An arginine on a loop of the target, a bacterial RNase H type-1 domain-containing protein, meets both an aromatic ring and a carboxylate of the 94-residue minibinder considered here. The rest of the site mixes charged and polar side chains with glycines and tryptophans.

Target sequence: MTRELVVEADGGSRGNPGPAAGGAVVIDPASGEVLAEVGVWVGVATNNVAEYSGMLAGVRRALEIEPNAHLTVRMDSKLVVEQMMGRWKIKHPAMAELAHEARLLLTGTPVRFEWVPRLQNSRADKCANDAMDARASFSR

Starting binder: VPDEVVLRWDIELQLDGGRSLPVTVDVVGNGIVTVRVEKDGEAKSQTFNPREPGAEVKVADLVREHLPDEPDDVLWMVIDNAFAAFDQWDRQNQ

Predicted complex (target, then binder):
């Protein structure tokens, strides 16, 4: 009964800080199907806050689709991956708040975070950019 | 005229013990990136092409040489921000 889902997540900004957004896609790894695309308009923020915002939105959407999923979260931010796996401390308060919220959502959910090269994360990047262009969040 | 800086991020990373690390990321008009760090009154810089295969690892090795005593999270904050600035430039030039 356990479903595996992949979350690809990213963030971006125009300036640091500047207009910022997170993005994510939820993927069924068995078929390669994109089940959802999410963008999160953050307003003025740092790039790392945007990355965390995209990750949180992607995880939330994946668990809406399948509450009992086992998740693999892929990001091109080594910092976020290592921080979410507990290998590095989170010192920035805004990132710590977003990480805490994500960990609450993931309570009882088997999850793995993986670093990927940025060219393998283009779908999440597009979602972040679309949300920045629209200055609006979306789920589609 | 040499390629001009078309995008600059000025970042102050907060380190342990109340220390900070000023970082500047410059992107020039062809997408070449220079990252600069200042530590102990000494500025160090590294120029790279983010489109080259293995650029993340190359930049990580070179940034480690500039910051030999800093933990890996500081190293990767510098790297992540250098590539994020490039990504802003790249999106604006699509």
């Amino acid at each position: 009964m356990t479903r595996e889902l992949v979350v690809e997540a990213d963030g971006g900004s125009r300036g640091n800080p500047g207009p910022a957004a997170g993005g994510a896609v939820v993927i069924d790894p068995a078929s390669g199907e994109v089940l959802a695309e999410v963008g999160v308009w953050v307003g003025v923020a740092t790039n790392n806050v945007a990355e965390y915002s995209g990750m949180l939105a992607g995880v939330r959407r994946a668990l809406e689709i399948e509450p009992n999923a086992h998740l693999t979260v892929r990001m091109d931010s080594k910092l976020v991956v290592e921080q979410m796996m507990g290998r590095w401390k989170i010192k920035h308060p805004a990132m710590a708040e977003l990480a805490h919220e994500a960990r609450l959502l993931l309570t009882g959910t088997p999850v793995r975070f993986e670093w990927v090269p940025r060219l393998q994360n283009s779908r999440a990047d597009k979602c972040a950019n679309d949300a920045m262009d629209a200055r609006a969040s979306f789920s589609r | 005229v040499p390629d001009e800086v078309v995008l600059r991020w000025d970042i102050e990373l907060q380190l342990d013990g109340g220390r900070s690390l000023p970082v500047t990321v410059d992107v020039v008009g062809n997408g070449i990136v220079t990252v600069r760090v200042e530590k102990d009154g000494e500025a160090k810089s590294q120029t790279f092409n983010p489109r080259e295969p293995g650029a993340e690892v190359k930049v990580a090795d070179l940034v480690r040489e500039h910051l030999p005593d800093e933990p890996d999270d500081v190293l990767w904050m510098v790297i992540d921000n250098a590539f994020a600035a490039f990504d802003q430039w790249d999106r604006q030039n699509q």

All structures and effects on binding described here are computed predictions, and none comes from a laboratory measurement.

The starting binder docks mainly through its second helix. The early turns lie against target K78, L79, W88 and K91, the middle meets target N47 and the loop arginine, R118, and the end reaches target R14, D125 and N129. From the first strand, binder W9 rests on target G15, N16 and N47. Each trial makes a replacement in the current lead, the best design up to that point.

The first trial is A84→M, at a mid-helix alanine that touches target N47. The variant ranks far lower than the start. No reliable bound arrangement emerges, possibly because a long, greasy side chain is hard to accommodate against this polar patch.

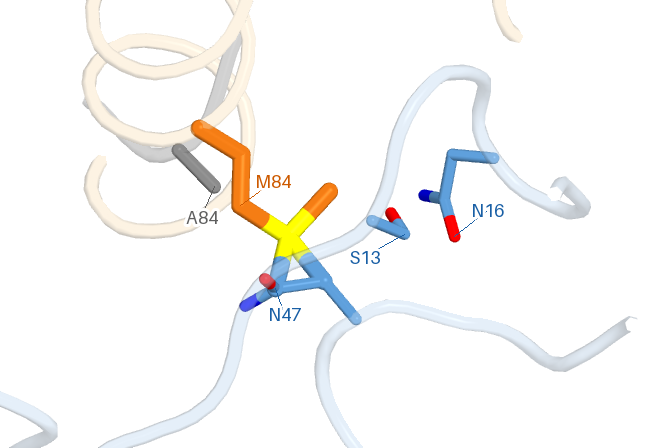
A84→M beside target S13, N16 and N47, with the old side chain in gray, the new one in orange and target residues in blue. In every panel, a dashed line is a polar contact in that particular model; the discussion ignores those that don't recur across predictions.

D90→R reverses the charge of a residue near the helix end that has no consistent target partner. This design ranks higher and becomes the current lead. The arginine forms a salt bridge with target D125, so the gain probably comes from placing a positive group within reach of that carboxylate.

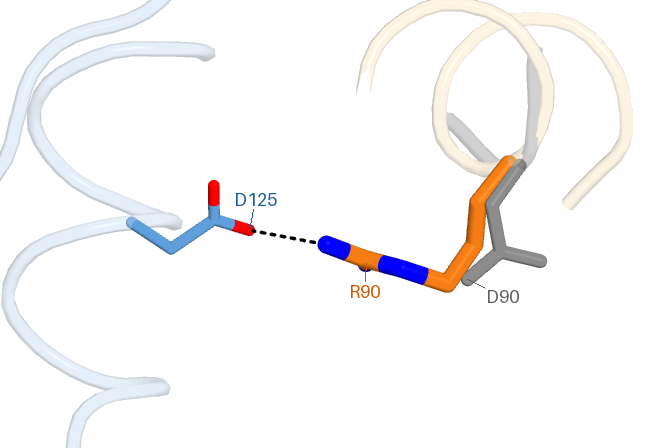
D90→R with target D125.

F83→D puts an acid in place of the helix's aromatic ring that lies against target R118. The replacement is expected to reduce affinity, and F83 stays. Aspartate keeps the contact and even adds a salt bridge, but an exposed ion pair competes with water and may be worth less than a broad ring covering the arginine.

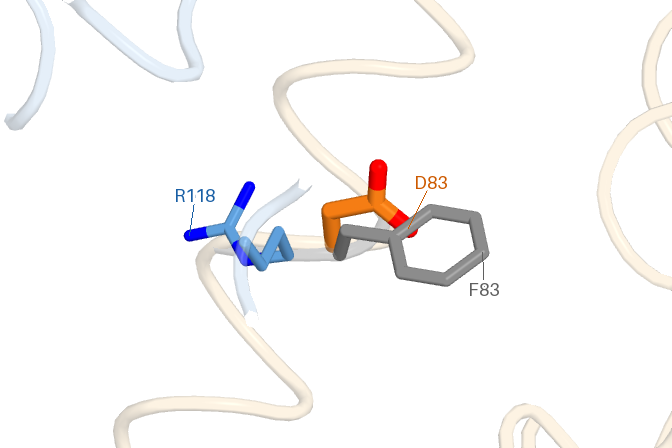
F83→D with target R118.

Earlier in the helix, W76→Y alters a residue nestled against target K78 and W88. The ranking is about the same, and the current lead keeps its tryptophan. Tyrosine touches the same partners, suggesting that a smaller aromatic ring can serve here. Elsewhere, binder D16 and D72 settle against target K91 and W88, respectively, while binder D80 nears the like-charged target E51.

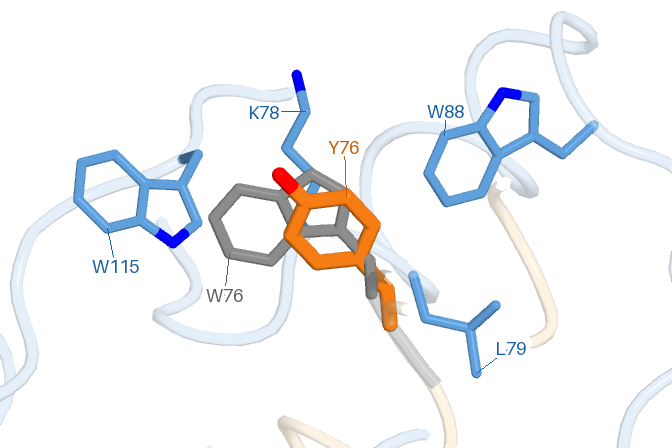
W76→Y among target K78, L79, W88 and W115.

Q92→W enlarges a residue at the helix end that only grazes target R14. It ranks much worse, and the binder can no longer be placed with confidence. So slight an original contact does little to explain the drop.

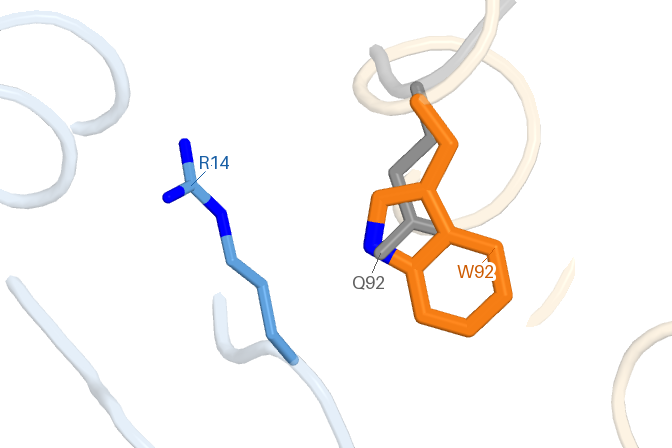
Q92→W near target R14, with the variant superimposed on the earlier design's pose.

R90→K keeps the positive charge of the binder residue that pairs with target D125. The lysine version ranks lower. It makes no lasting target contact, perhaps because it lacks arginine's reach and broad hydrogen-bonding end.

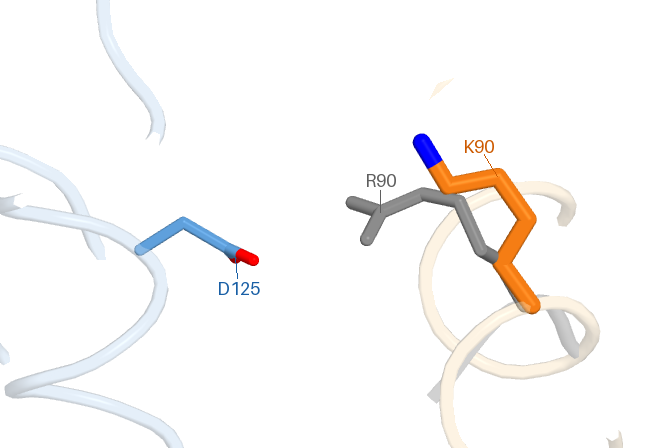
R90→K with target D125.

F83→Q offers target R118 a neutral amide in place of the ring it rests against. This variant ranks worse than the current lead. Glutamine still touches the arginine and hydrogen-bonds to it, yet, as with aspartate, the polar bond apparently fails to repay the loss of an aromatic face.

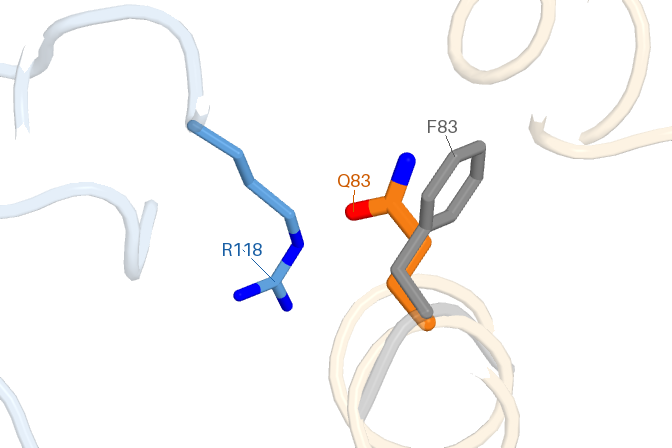
F83→Q with target R118.

R90→Q removes the charge from the binder's side of a salt bridge to target D125. Affinity is predicted to fall, so R90 remains. Glutamine finds no regular partner, leaving arginine as the only residue tried here that engages D125, which is the likely source of its advantage.

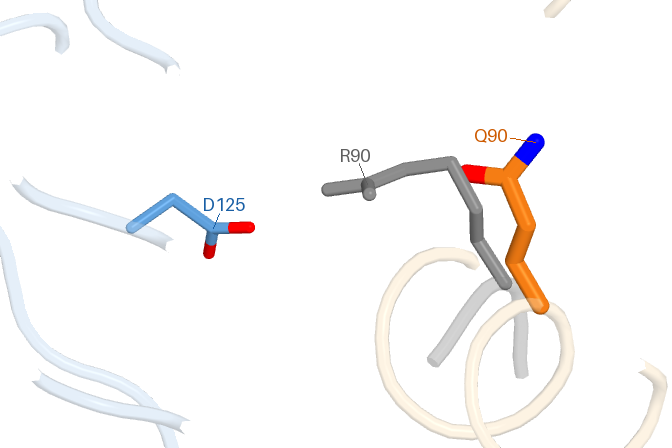
R90→Q with target D125.

D87→Q neutralizes and lengthens a helix aspartate that forms a salt bridge with target R118. The result ranks far lower, with no dependable docking geometry. Either the lost charge or the extra length could be responsible.

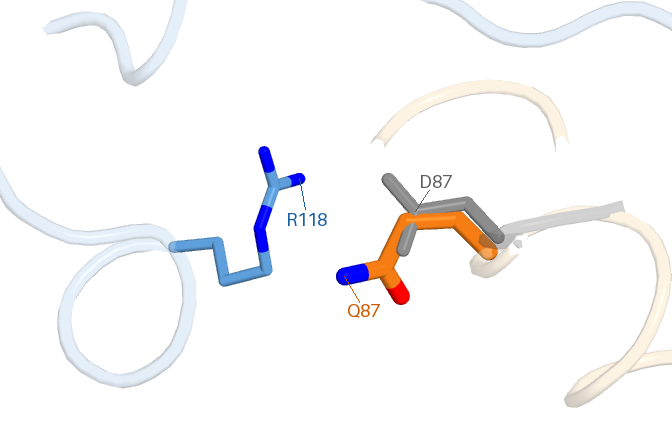
D87→Q near target R118, with the variant overlaid on the earlier design's pose.

R91→A trims away a helix arginine that pairs with target D125 and lies along target N129 and M132. A large reduction in affinity is expected. The prediction settles on no convincing complex, plausibly because a methyl group supplies neither the charge nor the contact surface.

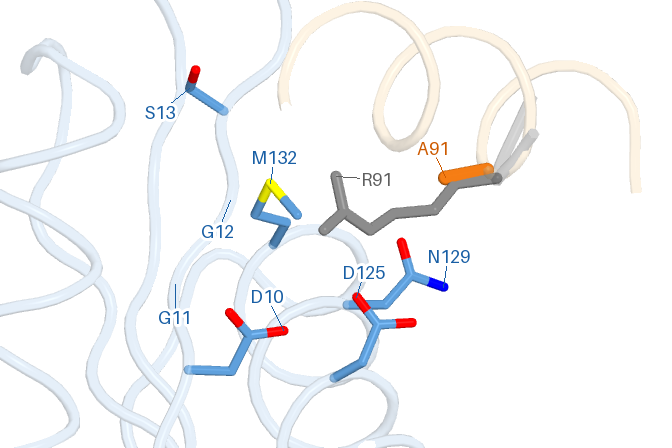
R91→A, superimposed on the earlier design's pose, with target D10, G11, G12, S13, D125, N129 and M132.

A84→L introduces a branched hydrocarbon where the current lead's alanine just brushes target N47. It ranks much worse. As with methionine, the binder's placement becomes uncertain, which suggests that this polar spot tolerates nonpolar bulk poorly.

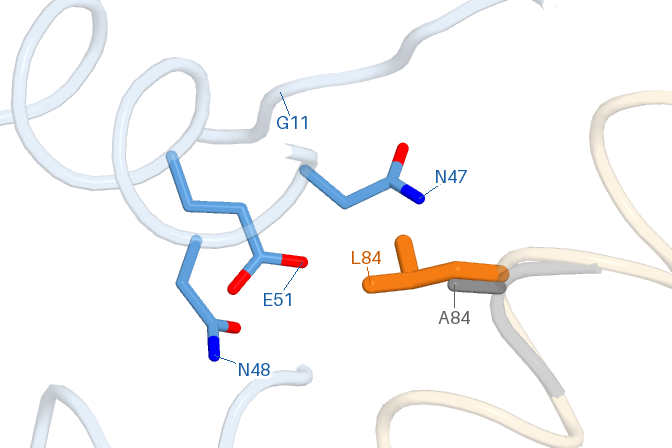
A84→L among target G11, N47, N48 and E51.

On the binder's first strand, I11→V shortens a side chain in light contact with target N16. The variant ranks better and takes over as the current lead, carrying R90 with it. Valine's own contact remains light. Binder D16 and D72 gain contact with target K91 and W88, and binder D80 approaches target E51, but the same shifts accompany W76→Y without benefit, so the contacts leave this gain unexplained.

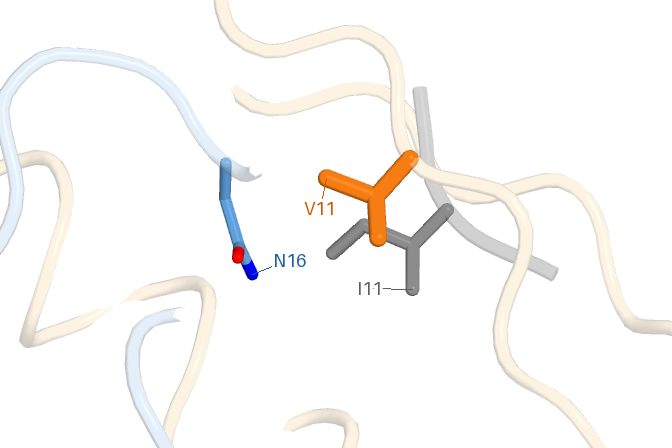
I11→V with target N16.

A84→D places a carboxylate where alanine now skims target N47 and R118. This replacement is expected to enhance affinity, and it joins V11 and R90 in the current lead. Aspartate sits against N47, hydrogen-bonds to it and forms a salt bridge with R118, although it also lies near the negative target E51. Binder D80 is no longer close to E51, binder V11 closes on target N16, and E56 in the binder's first helix meets target W115 and P117. Aspartate resembles leucine in shape, so their opposite outcomes probably reflect polarity more than size.

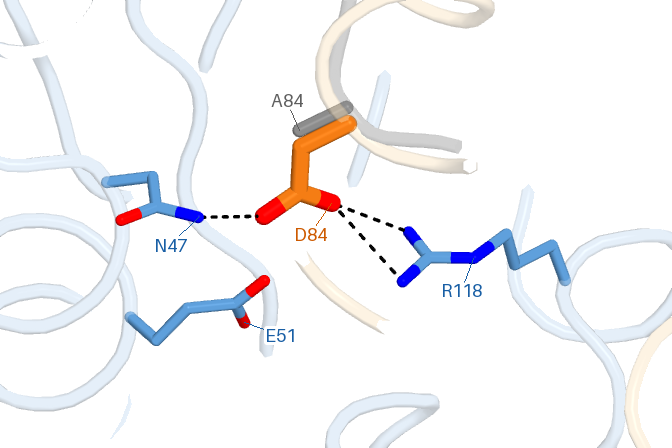
A84→D with target N47, E51 and R118.

D87→N converts to an amide the acid that pairs with target R118 and sits near the like-charged target D125. The design ranks far lower. Asparagine hardly engages either residue, and binder W9 and V11 lose contact with target N47 and N16, respectively. Since asparagine preserves aspartate's size, the missing charge is the likeliest cause for both amides tried here.

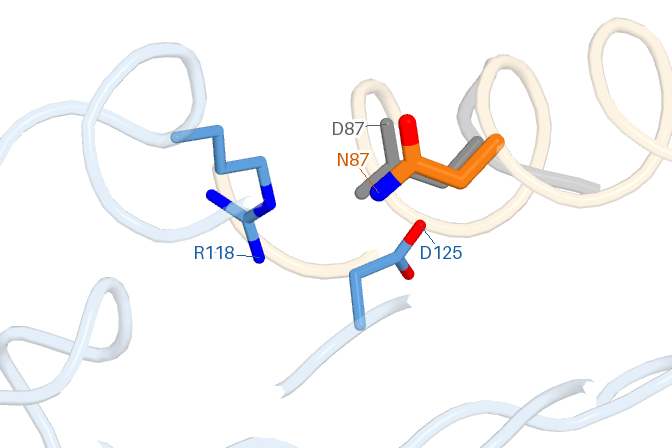
D87→N with target R118 and D125.

Near the start of the second helix, D73→Y changes a residue that leans on target W88 and forms an ion pair with target K91. It ranks much worse. Tyrosine still touches W88, but the salt bridges to K91 from both this position and binder D16 vanish, and binder E56 leaves target W115 and P117. Binder W76 gains contact with W115, and binder R91 hydrogen-bonds to target N129 and the S13 backbone. These additions seem unable to offset the lost charge pairing.

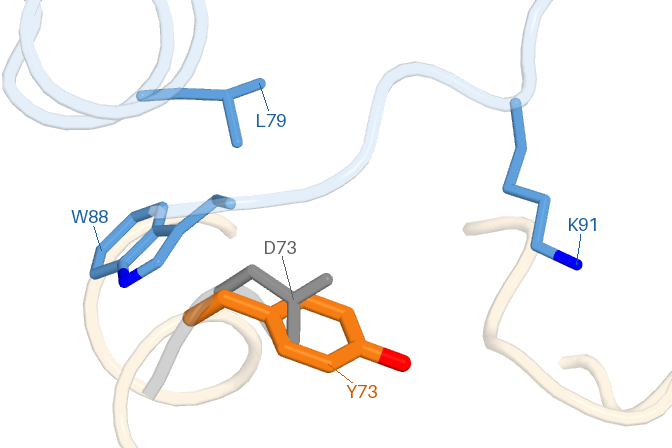
D73→Y with target L79, W88 and K91.

R91→K conserves the charge of the binder arginine that contacts target D125, N129 and M132. Predicted affinity drops sharply, and the current lead stands. Lysine retains the D125 salt bridge and the N129 contact but misses M132, while binder W9 comes away from target N47. Together with the alanine result, this suggests that arginine's length and flat guanidinium group matter beyond its charge.

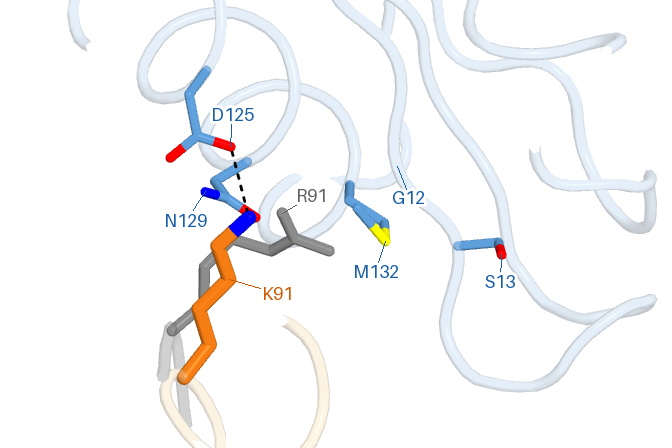
R91→K with target G12, S13, D125, N129 and M132.

The best design of the series is I11→V + A84→D + D90→R. It ranks far higher than the start, and its interface is predicted with confidence.

Its sequence: VPDEVVLRWDVELQLDGGRSLPVTVDVVGNGIVTVRVEKDGEAKSQTFNPREPGAEVKVADLVREHLPDEPDDVLWMVIDNAFDAFDQWRRQNQ

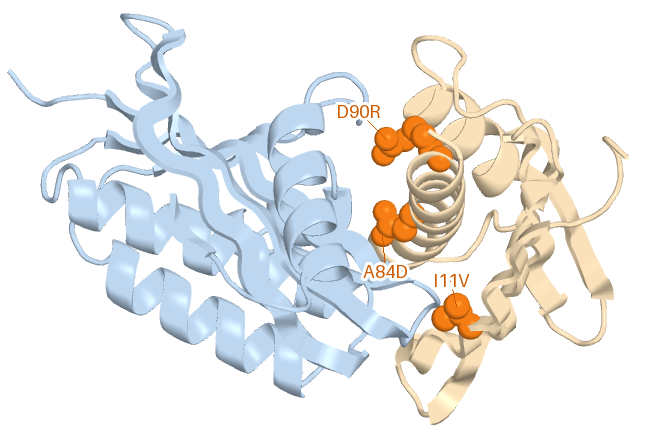
The whole final complex, with the target in pale blue, the binder in pale orange and the side chains that differ from the start as orange spheres.

Against this target, the predictions favor a helix whose charges complement the site along its length. Target R118 is best served by an aromatic ring at binder position 83 and aspartates at 84 and 87, with D84 also bonding to target N47. Target D125 favors arginines at binder positions 90 and 91, the latter extending over target N129 and M132. At the other end, target K91 favors an acid at binder position 73, supported by binder D16. Position 76 accepts tryptophan or tyrosine against target K78 and W88, and valine is preferred to isoleucine at 11. Binder W9, M77, D80, N81 and Q88 also line the interface, though their alternatives are untested.

The predictions disfavor bulky nonpolar residues at binder position 84, amides at 87, tyrosine at 73 and tryptophan at 92. They also argue against trading the ring at 83 for a polar bond, or replacing the arginine at 90 or 91, even with lysine.